# Nanobody edits against a bacterial Rrf2 family regulator

The target was a bacterial transcriptional regulator of the Rrf2 family. Its binding site combined helices, adjoining loops and a little strand.

Target sequence: MKLSAKARYAVRILLDLAVYQGQGPVRTADISEHTGVSVRFIEQILKPLKTAQLVESTRGASGGYVLAAKPEDISLAAIIRLIEGNLCLTHCCEDPKVCHRSPTCRSHRAWVRVTQVMEAELEGISIKDLQDDTIPGTAHGCAC

Starting nanobody (VHH, 112 residues): EVQLVESGGGLVQAGGSLRLSCVASGISLAKNLLAWYRQPPGNERDWVATIGRHTINYADSVKGRFTVSRDNAKNTLYLQMNSLEPEDTATYYCWDITHQIWGQGTLVTVSS

Backbone model:
Amino acid sequence: MKLSAKARYAVRILLDLAVYQGQGPVRTADISEHTGVSVRFIEQILKPLKTAQLVESTRGASGGYVLAAKPEDISLAAIIRLIEGNLCLTHCCEDPKVCHRSPTCRSHRAWVRVTQVMEAELEGISIKDLQDDTIPGTAHGCAC
Amino acid sequence: EVQLVESGGGLVQAGGSLRLSCVASGISLAKNLLAWYRQPPGNERDWVATIGRHTINYADSVKGRFTVSRDNAKNTLYLQMNSLEPEDTATYYCWDITHQIWGQGTLVTVSS
Repeated sequence: MKLSAKARYAVRILLDLAVYQGQGPVRTADISEHTGVSVRFIEQILKPLKTAQLVESTRGASGGYVLAAKPEDISLAAIIRLIEGNLCLTHCCEDPKVCHRSPTCRSHRAWVRVTQVMEAELEGISIKDLQDDTIPGTAHGCAC
Repeated sequence: EVQLVESGGGLVQAGGSLRLSCVASGISLAKNLLAWYRQPPGNERDWVATIGRHTINYADSVKGRFTVSRDNAKNTLYLQMNSLEPEDTATYYCWDITHQIWGQGTLVTVSS
């Protein structure tokens, strides 16, 4: 099970805006340099973020993007749900009606419970927490 | 089981006021990023206002006339709409951005 590239890059882009927003709007080219995500892919990711009013754009020579919500209010859960649609680990968790055995299935209850724990953790982690680097552990094996 | 239900819409004269409510069941609104959107007849859904624990923003077209608020004890999001104009006529939706849940909408009609 893996988060999509789009979801991971959405988190990188929002974190980049949080880090640099004190210097004015951040241009797409600068986001690309900071995050290593192509400009075209950044523009694809910014579209749903702008529609949800997590970011806003400004035009002109000094234009670019800023966060439209406080970093403390932007959870990883919100970002992932916006990009992926849901956080369900299985199809039967997403829609119990896809499996006629779901009401009595012992493994279904386990996946629902694990999904709920994961949702609670992701709801508890904000862009502000990433900005402040307050999540315990090390970043071994990942360039994020 | 998780629901957002809007209420308080109706017919109002230009210059009047309405207060919309959005009541959540099955989830708590307390920590969520929430929004009001509206869909004028025959048009796309437009953003109206956003509220979070630390965020309050409004669309330019409603600043100074509309106020978004929430009551965590009642698990309810509000939109106070003052100085209503015919262009405010729309179906108003609440949206829990954090959980990606929309309400079913409440119709506001502003007559001249």

All structures and binding outcomes here were computed, and none was checked by experiment. Numbering runs sequentially along each chain rather than by an antibody scheme.

In the starting model, the binder's CDR2 lay along target residues Ala68 to Asp73, with CDR1 alongside. CDR3 reached target Ala52, Ala78, Arg81, Leu82 and Glu123, while the framework met target Thr51 and Gln53. Each candidate was built on the current lead, initially this design.

## L33I+T55V

Binder Leu33 in CDR1 and Thr55 in CDR2 both rested against target Ala69. Thr55 also hydrogen-bonded to target Asp73 and the Lys70 backbone. The L33I+T55V form was predicted to perform far worse than the current lead, and no reliable pose emerged. Losing the threonine hydroxyl was a plausible cause, though the edits were not separated.

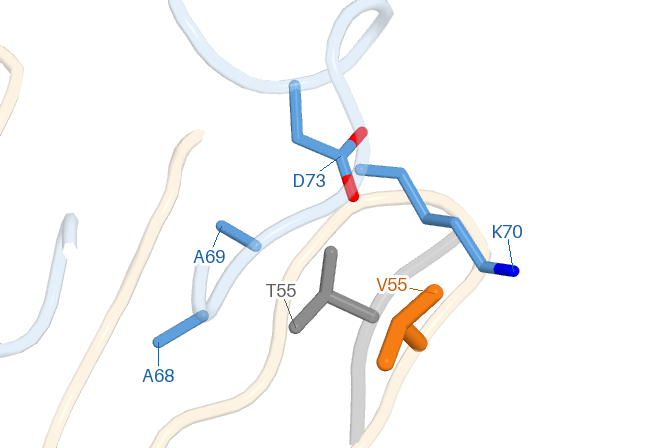
T55V overlaid on the earlier pose near target Ala68, Ala69, Lys70 and Asp73, with the old side chain gray, the new one orange and target residues blue. The close-ups each come from a single predicted structure, whose polar contacts are dashed; the description keeps to bonds found in a majority of the models.

## G52D+I97V

Binder Gly52 in CDR2 grazed target Asp73, and Ile97 in CDR3 brushed target Ala52, Leu54 and Ala78. With G52D+I97V, the modelled grip was far worse, and the binder could not be placed with confidence. A carboxylate beside Asp73 may have caused crowding and repulsion, but valine's share was unknown.

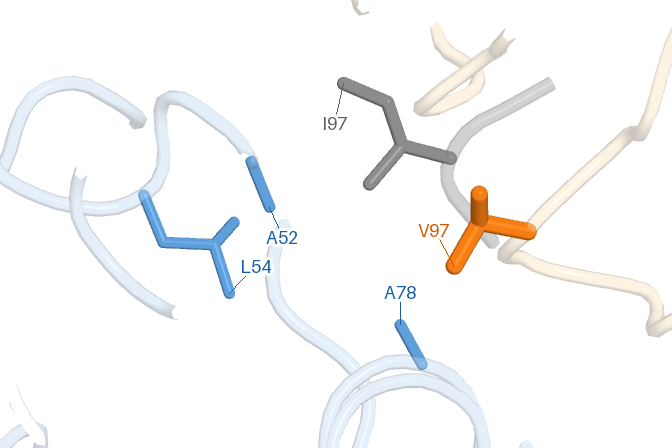
I97V with target Ala52, Leu54 and Ala78.

## R53Q

Binder Arg53 in CDR2 hydrogen-bonded through its backbone to target Asp73. The R53Q variant was expected to bind more tightly, and it became the current lead. Glutamine kept the same backbone bond, so the contacts did not explain the gain.

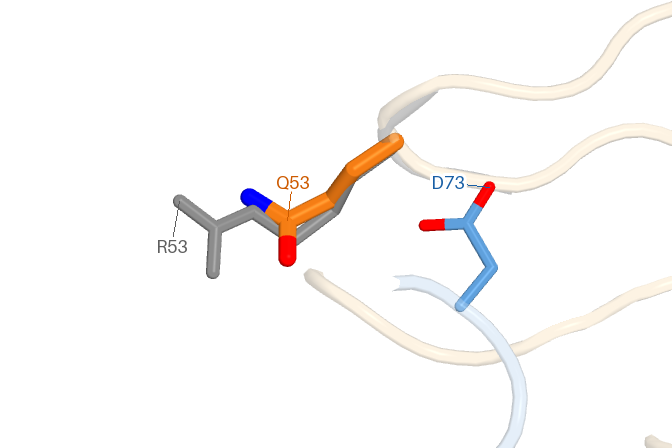
R53Q beside target Asp73.

## T55D+H99W

Binder Thr55 bonded to target Lys70 and Asp73, while His99 in CDR3 lay against target Arg81 and hydrogen-bonded to Glu123. With T55D+H99W, computed binding came out far weaker than for the current lead, without a dependable pose. Aspartate could have repelled Asp73, tryptophan could have been too bulky, or both.

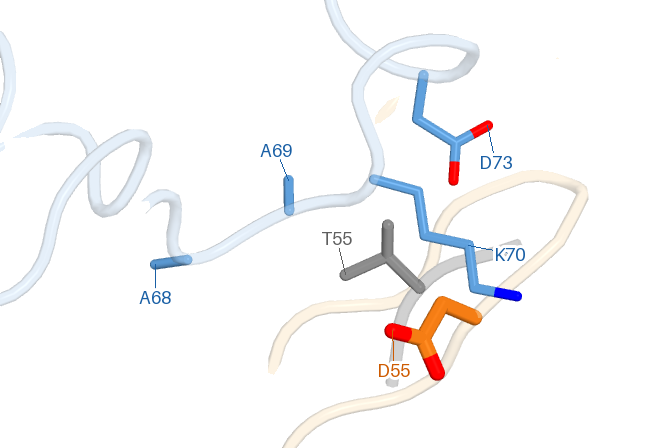
T55D with target Ala68, Ala69, Lys70 and Asp73.

## N57R

Binder Asn57 in CDR2 hydrogen-bonded to the backbone of target Ala68. N57R was predicted to enhance affinity, and it joined R53Q in the current lead. Arginine kept that bond, packed against Ala68, and added a hydrogen bond to target Gln53 and a salt bridge with target Glu56. Its length and positive charge probably let it use partners beyond asparagine's reach.

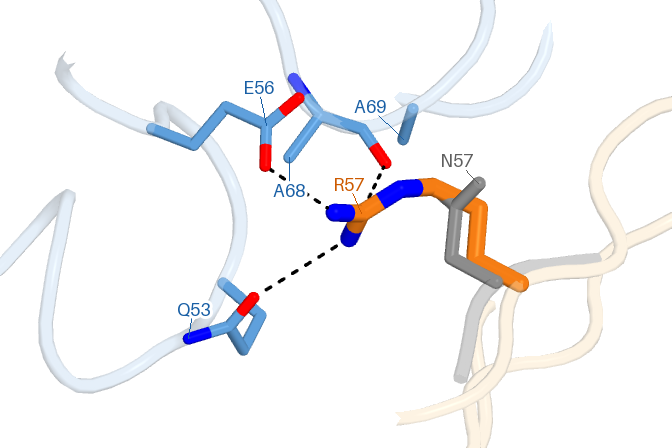
N57R with target Gln53, Glu56, Ala68 and Ala69.

## R57L

This candidate put leucine in place of binder Arg57, which linked target Gln53, Glu56 and Ala68. The R57L form performed far worse than the current lead in the prediction, and its placement was uncertain. Leucine's side chain cannot hydrogen-bond as asparagine and arginine did, suggesting that this patch needed a polar partner.

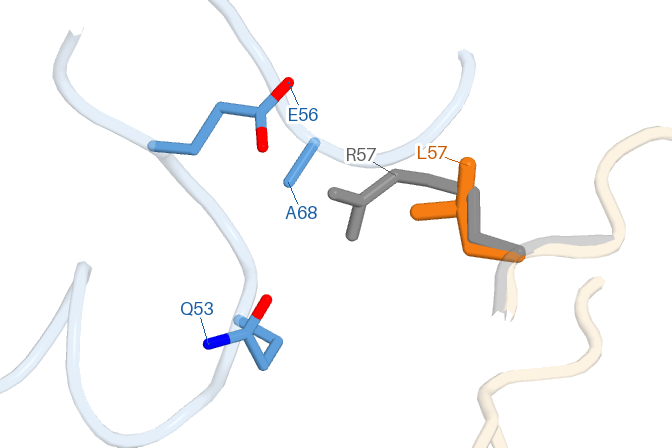
R57L overlaid on the earlier pose near target Gln53, Glu56 and Ala68.

## I97F+T98L

Binder Ile97 made only glancing contact with target Ala52, Leu54 and Ala78. Its neighbor Thr98 sat against Ala78 and bonded through its backbone to target Arg81. With I97F+T98L, the binder was predicted to grip worse.

Phenylalanine packed against Ala52 and Leu54, while leucine kept threonine's contacts and reached target Glu123. However, binder Tyr37 lost its bond to target Thr51, and binder Trp95 and His99 lost their packing on Ala52 and Arg81, respectively. The added bulk may have displaced neighboring parts of the interface.

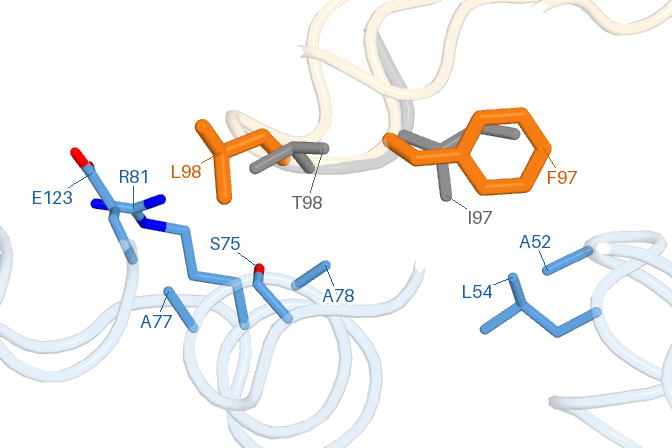
I97F+T98L with target Ala52, Leu54, Ala78, Arg81 and Glu123 among the residues drawn.

## G52L

Leucine replaced binder Gly52, which lay just within reach of target Asp73. This variant was expected to bind far more weakly than the current lead, and it gave no trustworthy pose. The loop probably needed glycine's small size or backbone freedom.

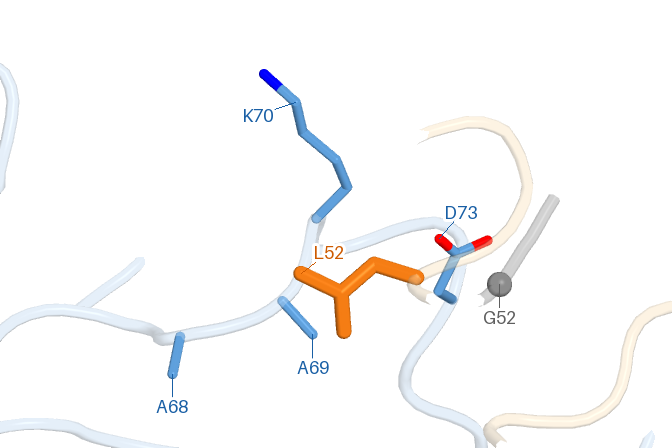
G52L overlaid on the earlier pose near target Ala68, Ala69, Lys70 and Asp73.

## T98I

Binder Thr98, in contact with target Ala78 and Arg81, became isoleucine. With T98I, predicted binding came out weaker than for the current lead. Both contacts survived, although binder His99 stopped packing against target Glu123. The contacts offered no firm explanation, but a small polar residue may have suited these charged surroundings better.

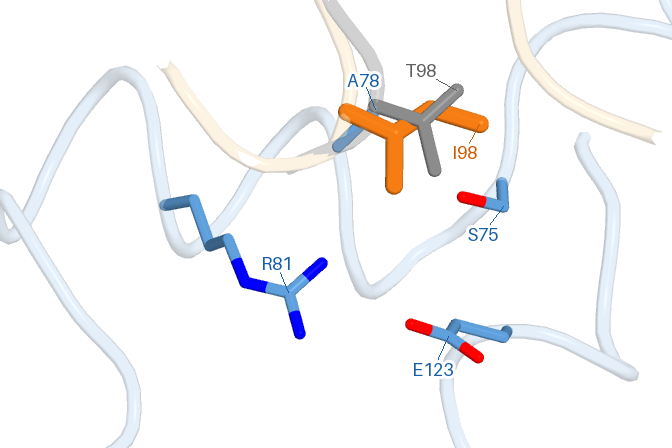
T98I with target Ser75, Ala78, Arg81 and Glu123.

## N32S+Q100H

Binder Asn32 in CDR1 had no consistent target contact, and Gln100 in CDR3 leaned on target Arg81 and Leu82. With N32S+Q100H, the modelled grip improved, and both edits entered the current lead.

Ser32 likewise found no lasting partner, while His100 packed against target Arg81 and Gly85. Binder Trp95 gained contact with Leu82, and binder His99 lost its packing on Arg81 and Glu123. Repacking of CDR3 may have helped, but neither edit could be credited alone.

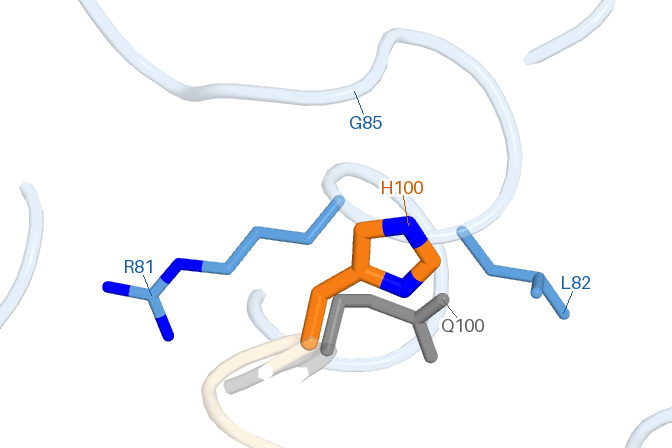
Q100H with target Arg81, Leu82 and Gly85.

## L33V

Binder Leu33, which rested on target Ala69, was shortened to valine. The edit was predicted to reduce affinity sharply, leaving no well-defined pose. Valine, like the isoleucine tried earlier, branches next to the backbone and may have been unable to reproduce leucine's fit.

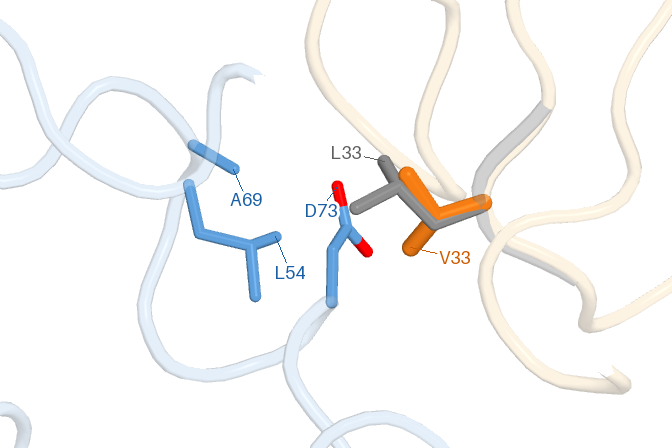
L33V overlaid on the earlier pose near target Leu54, Ala69 and Asp73.

## I97L

In the current lead, binder Ile97 only skimmed target Ala52 and Ala78. The I97L form was predicted to perform on a par with that design and was not kept. Leucine packed against both alanines and target Leu54, so closer nonpolar contact here apparently brought little net benefit.

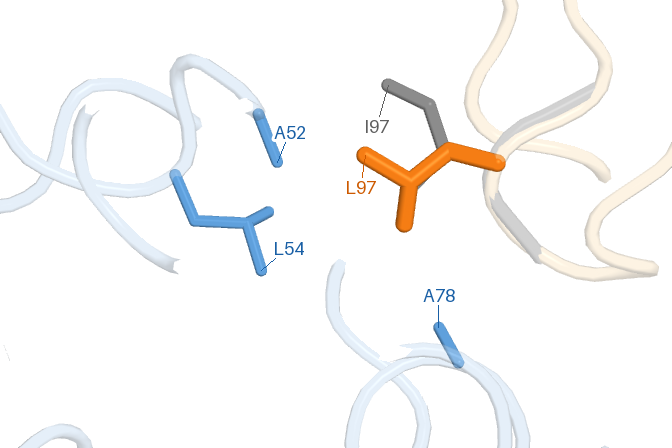
I97L with target Ala52, Leu54 and Ala78.

## T50P

Binder Thr50 in CDR2 lightly touched target Gln53. With T50P, the computed grip was far worse, and no convincing pose was found. Proline restricts the backbone and removes its amide hydrogen, so it may have distorted the base of CDR2.

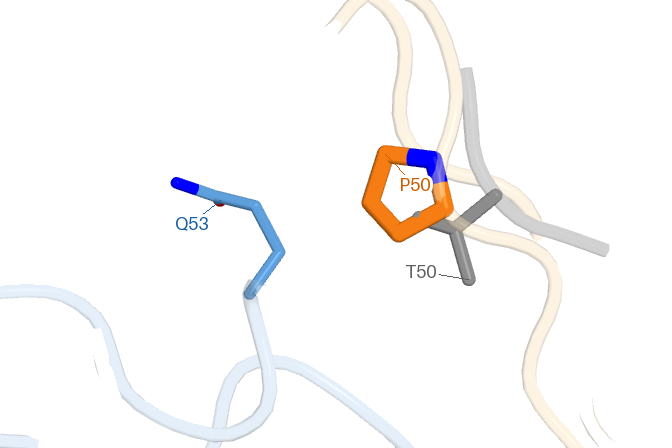
T50P overlaid on the earlier pose near target Gln53.

## H54K+R57H

Binder His54 in CDR2 packed against target Lys70, Glu72 and Asp73, bonding to Asp73 through both backbone and side chain. Binder Arg57 engaged target Gln53, Glu56 and Ala68. The H54K+R57H variant was expected to bind far more weakly than the current lead, and its pose was unresolved. Either edit could have been responsible: lysine lacks histidine's ring, and histidine lacks arginine's reach and dependable charge.

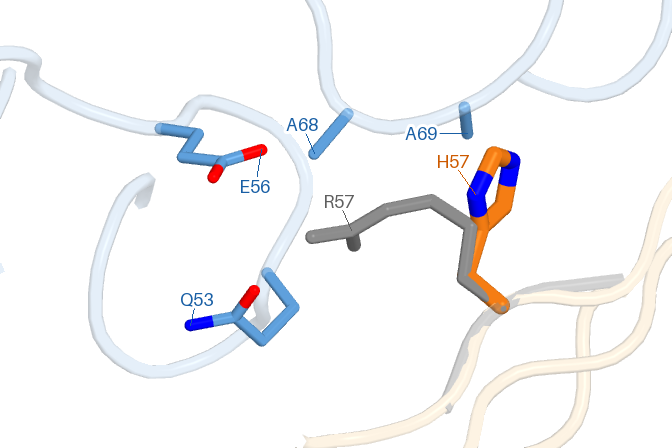
R57H overlaid on the earlier pose near target Gln53, Glu56, Ala68 and Ala69.

## G52S

Binder Gly52, at the edge of target Asp73, became serine. With G52S, modelled binding came out far weaker than for the current lead.

Serine packed against Asp73 and hydrogen-bonded to it, but binder Gln53 and His54 both lost their backbone bonds to that residue. Binder Thr55 shifted its packing from target Ala69 to Lys70, and new CDR3 packing on target Ala52 and Ala78 did not compensate. Together with the aspartate and leucine candidates, this suggested that even a small side chain here disturbed the loop's fit.

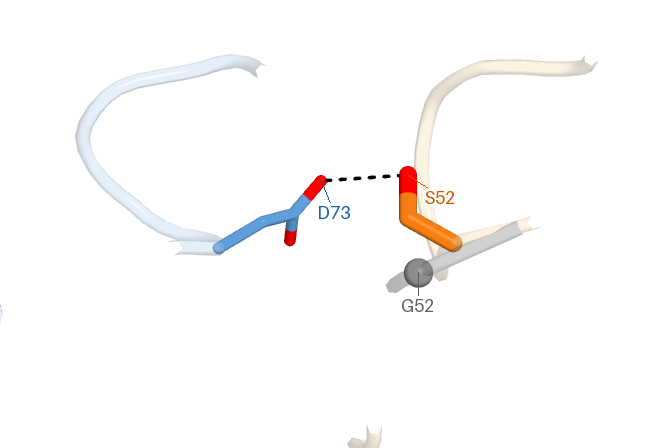
G52S beside target Asp73.

## H99I

Binder His99 hydrogen-bonded to target Glu123. Replacing it with isoleucine was predicted to reduce affinity. The new side chain lay against target Arg81, which probably did not repay the lost hydrogen bond.

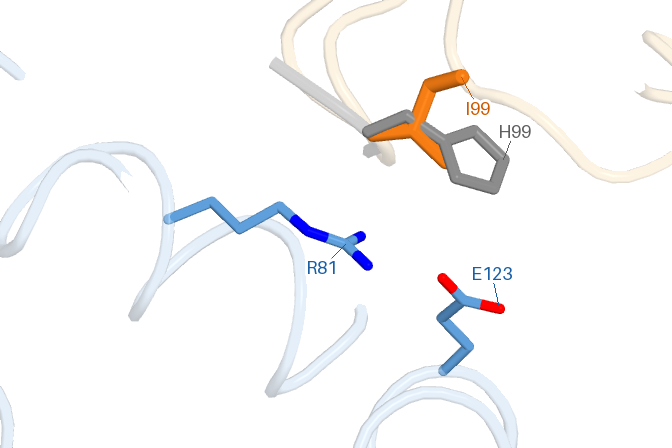
H99I with target Arg81 and Glu123.

## The final design and what the target favored

The best design carried N32S+R53Q+N57R+Q100H. It was predicted to bind far better than the start, with a confidently modelled interface.

Final sequence: EVQLVESGGGLVQAGGSLRLSCVASGISLAKSLLAWYRQPPGNERDWVATIGQHTIRYADSVKGRFTVSRDNAKNTLYLQMNSLEPEDTATYYCWDITHHIWGQGTLVTVSS

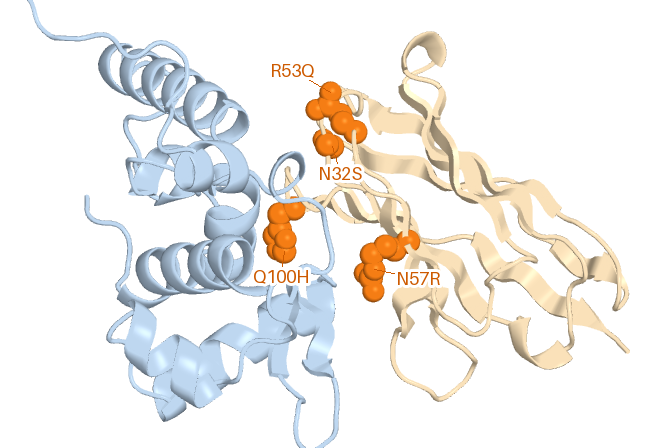
The final complex, with the target pale blue, the binder pale orange and side chains that differ from the start as orange spheres.

The predictions favored an undisturbed CDR2 around target Asp73: glycine at binder position 52, glutamine at 53, and the hydrogen-bonding His54 and Thr55. At binder position 57 they favored a long, positive arginine spanning target Gln53, Glu56 and Ala68. Binder Leu33 supplied nonpolar packing on target Ala69.

In CDR3, the predictions preferred small, polar Thr98, a hydrogen-bonding His99 facing target Glu123, and His100 against target Arg81, the last tested only alongside Ser32. Binder position 97 accepted isoleucine or leucine. The binder's aromatic Tyr37, Trp47 and Trp95 also made contacts but were never varied.

The predictions argued against a side chain at binder position 52, proline at 50, valine at 33, and hydrophobic replacements at 57, 98 or 99. Paired edits also cast doubt on changing His54 or Thr55. New contacts were a poor trade when existing backbone hydrogen bonds were lost along the way.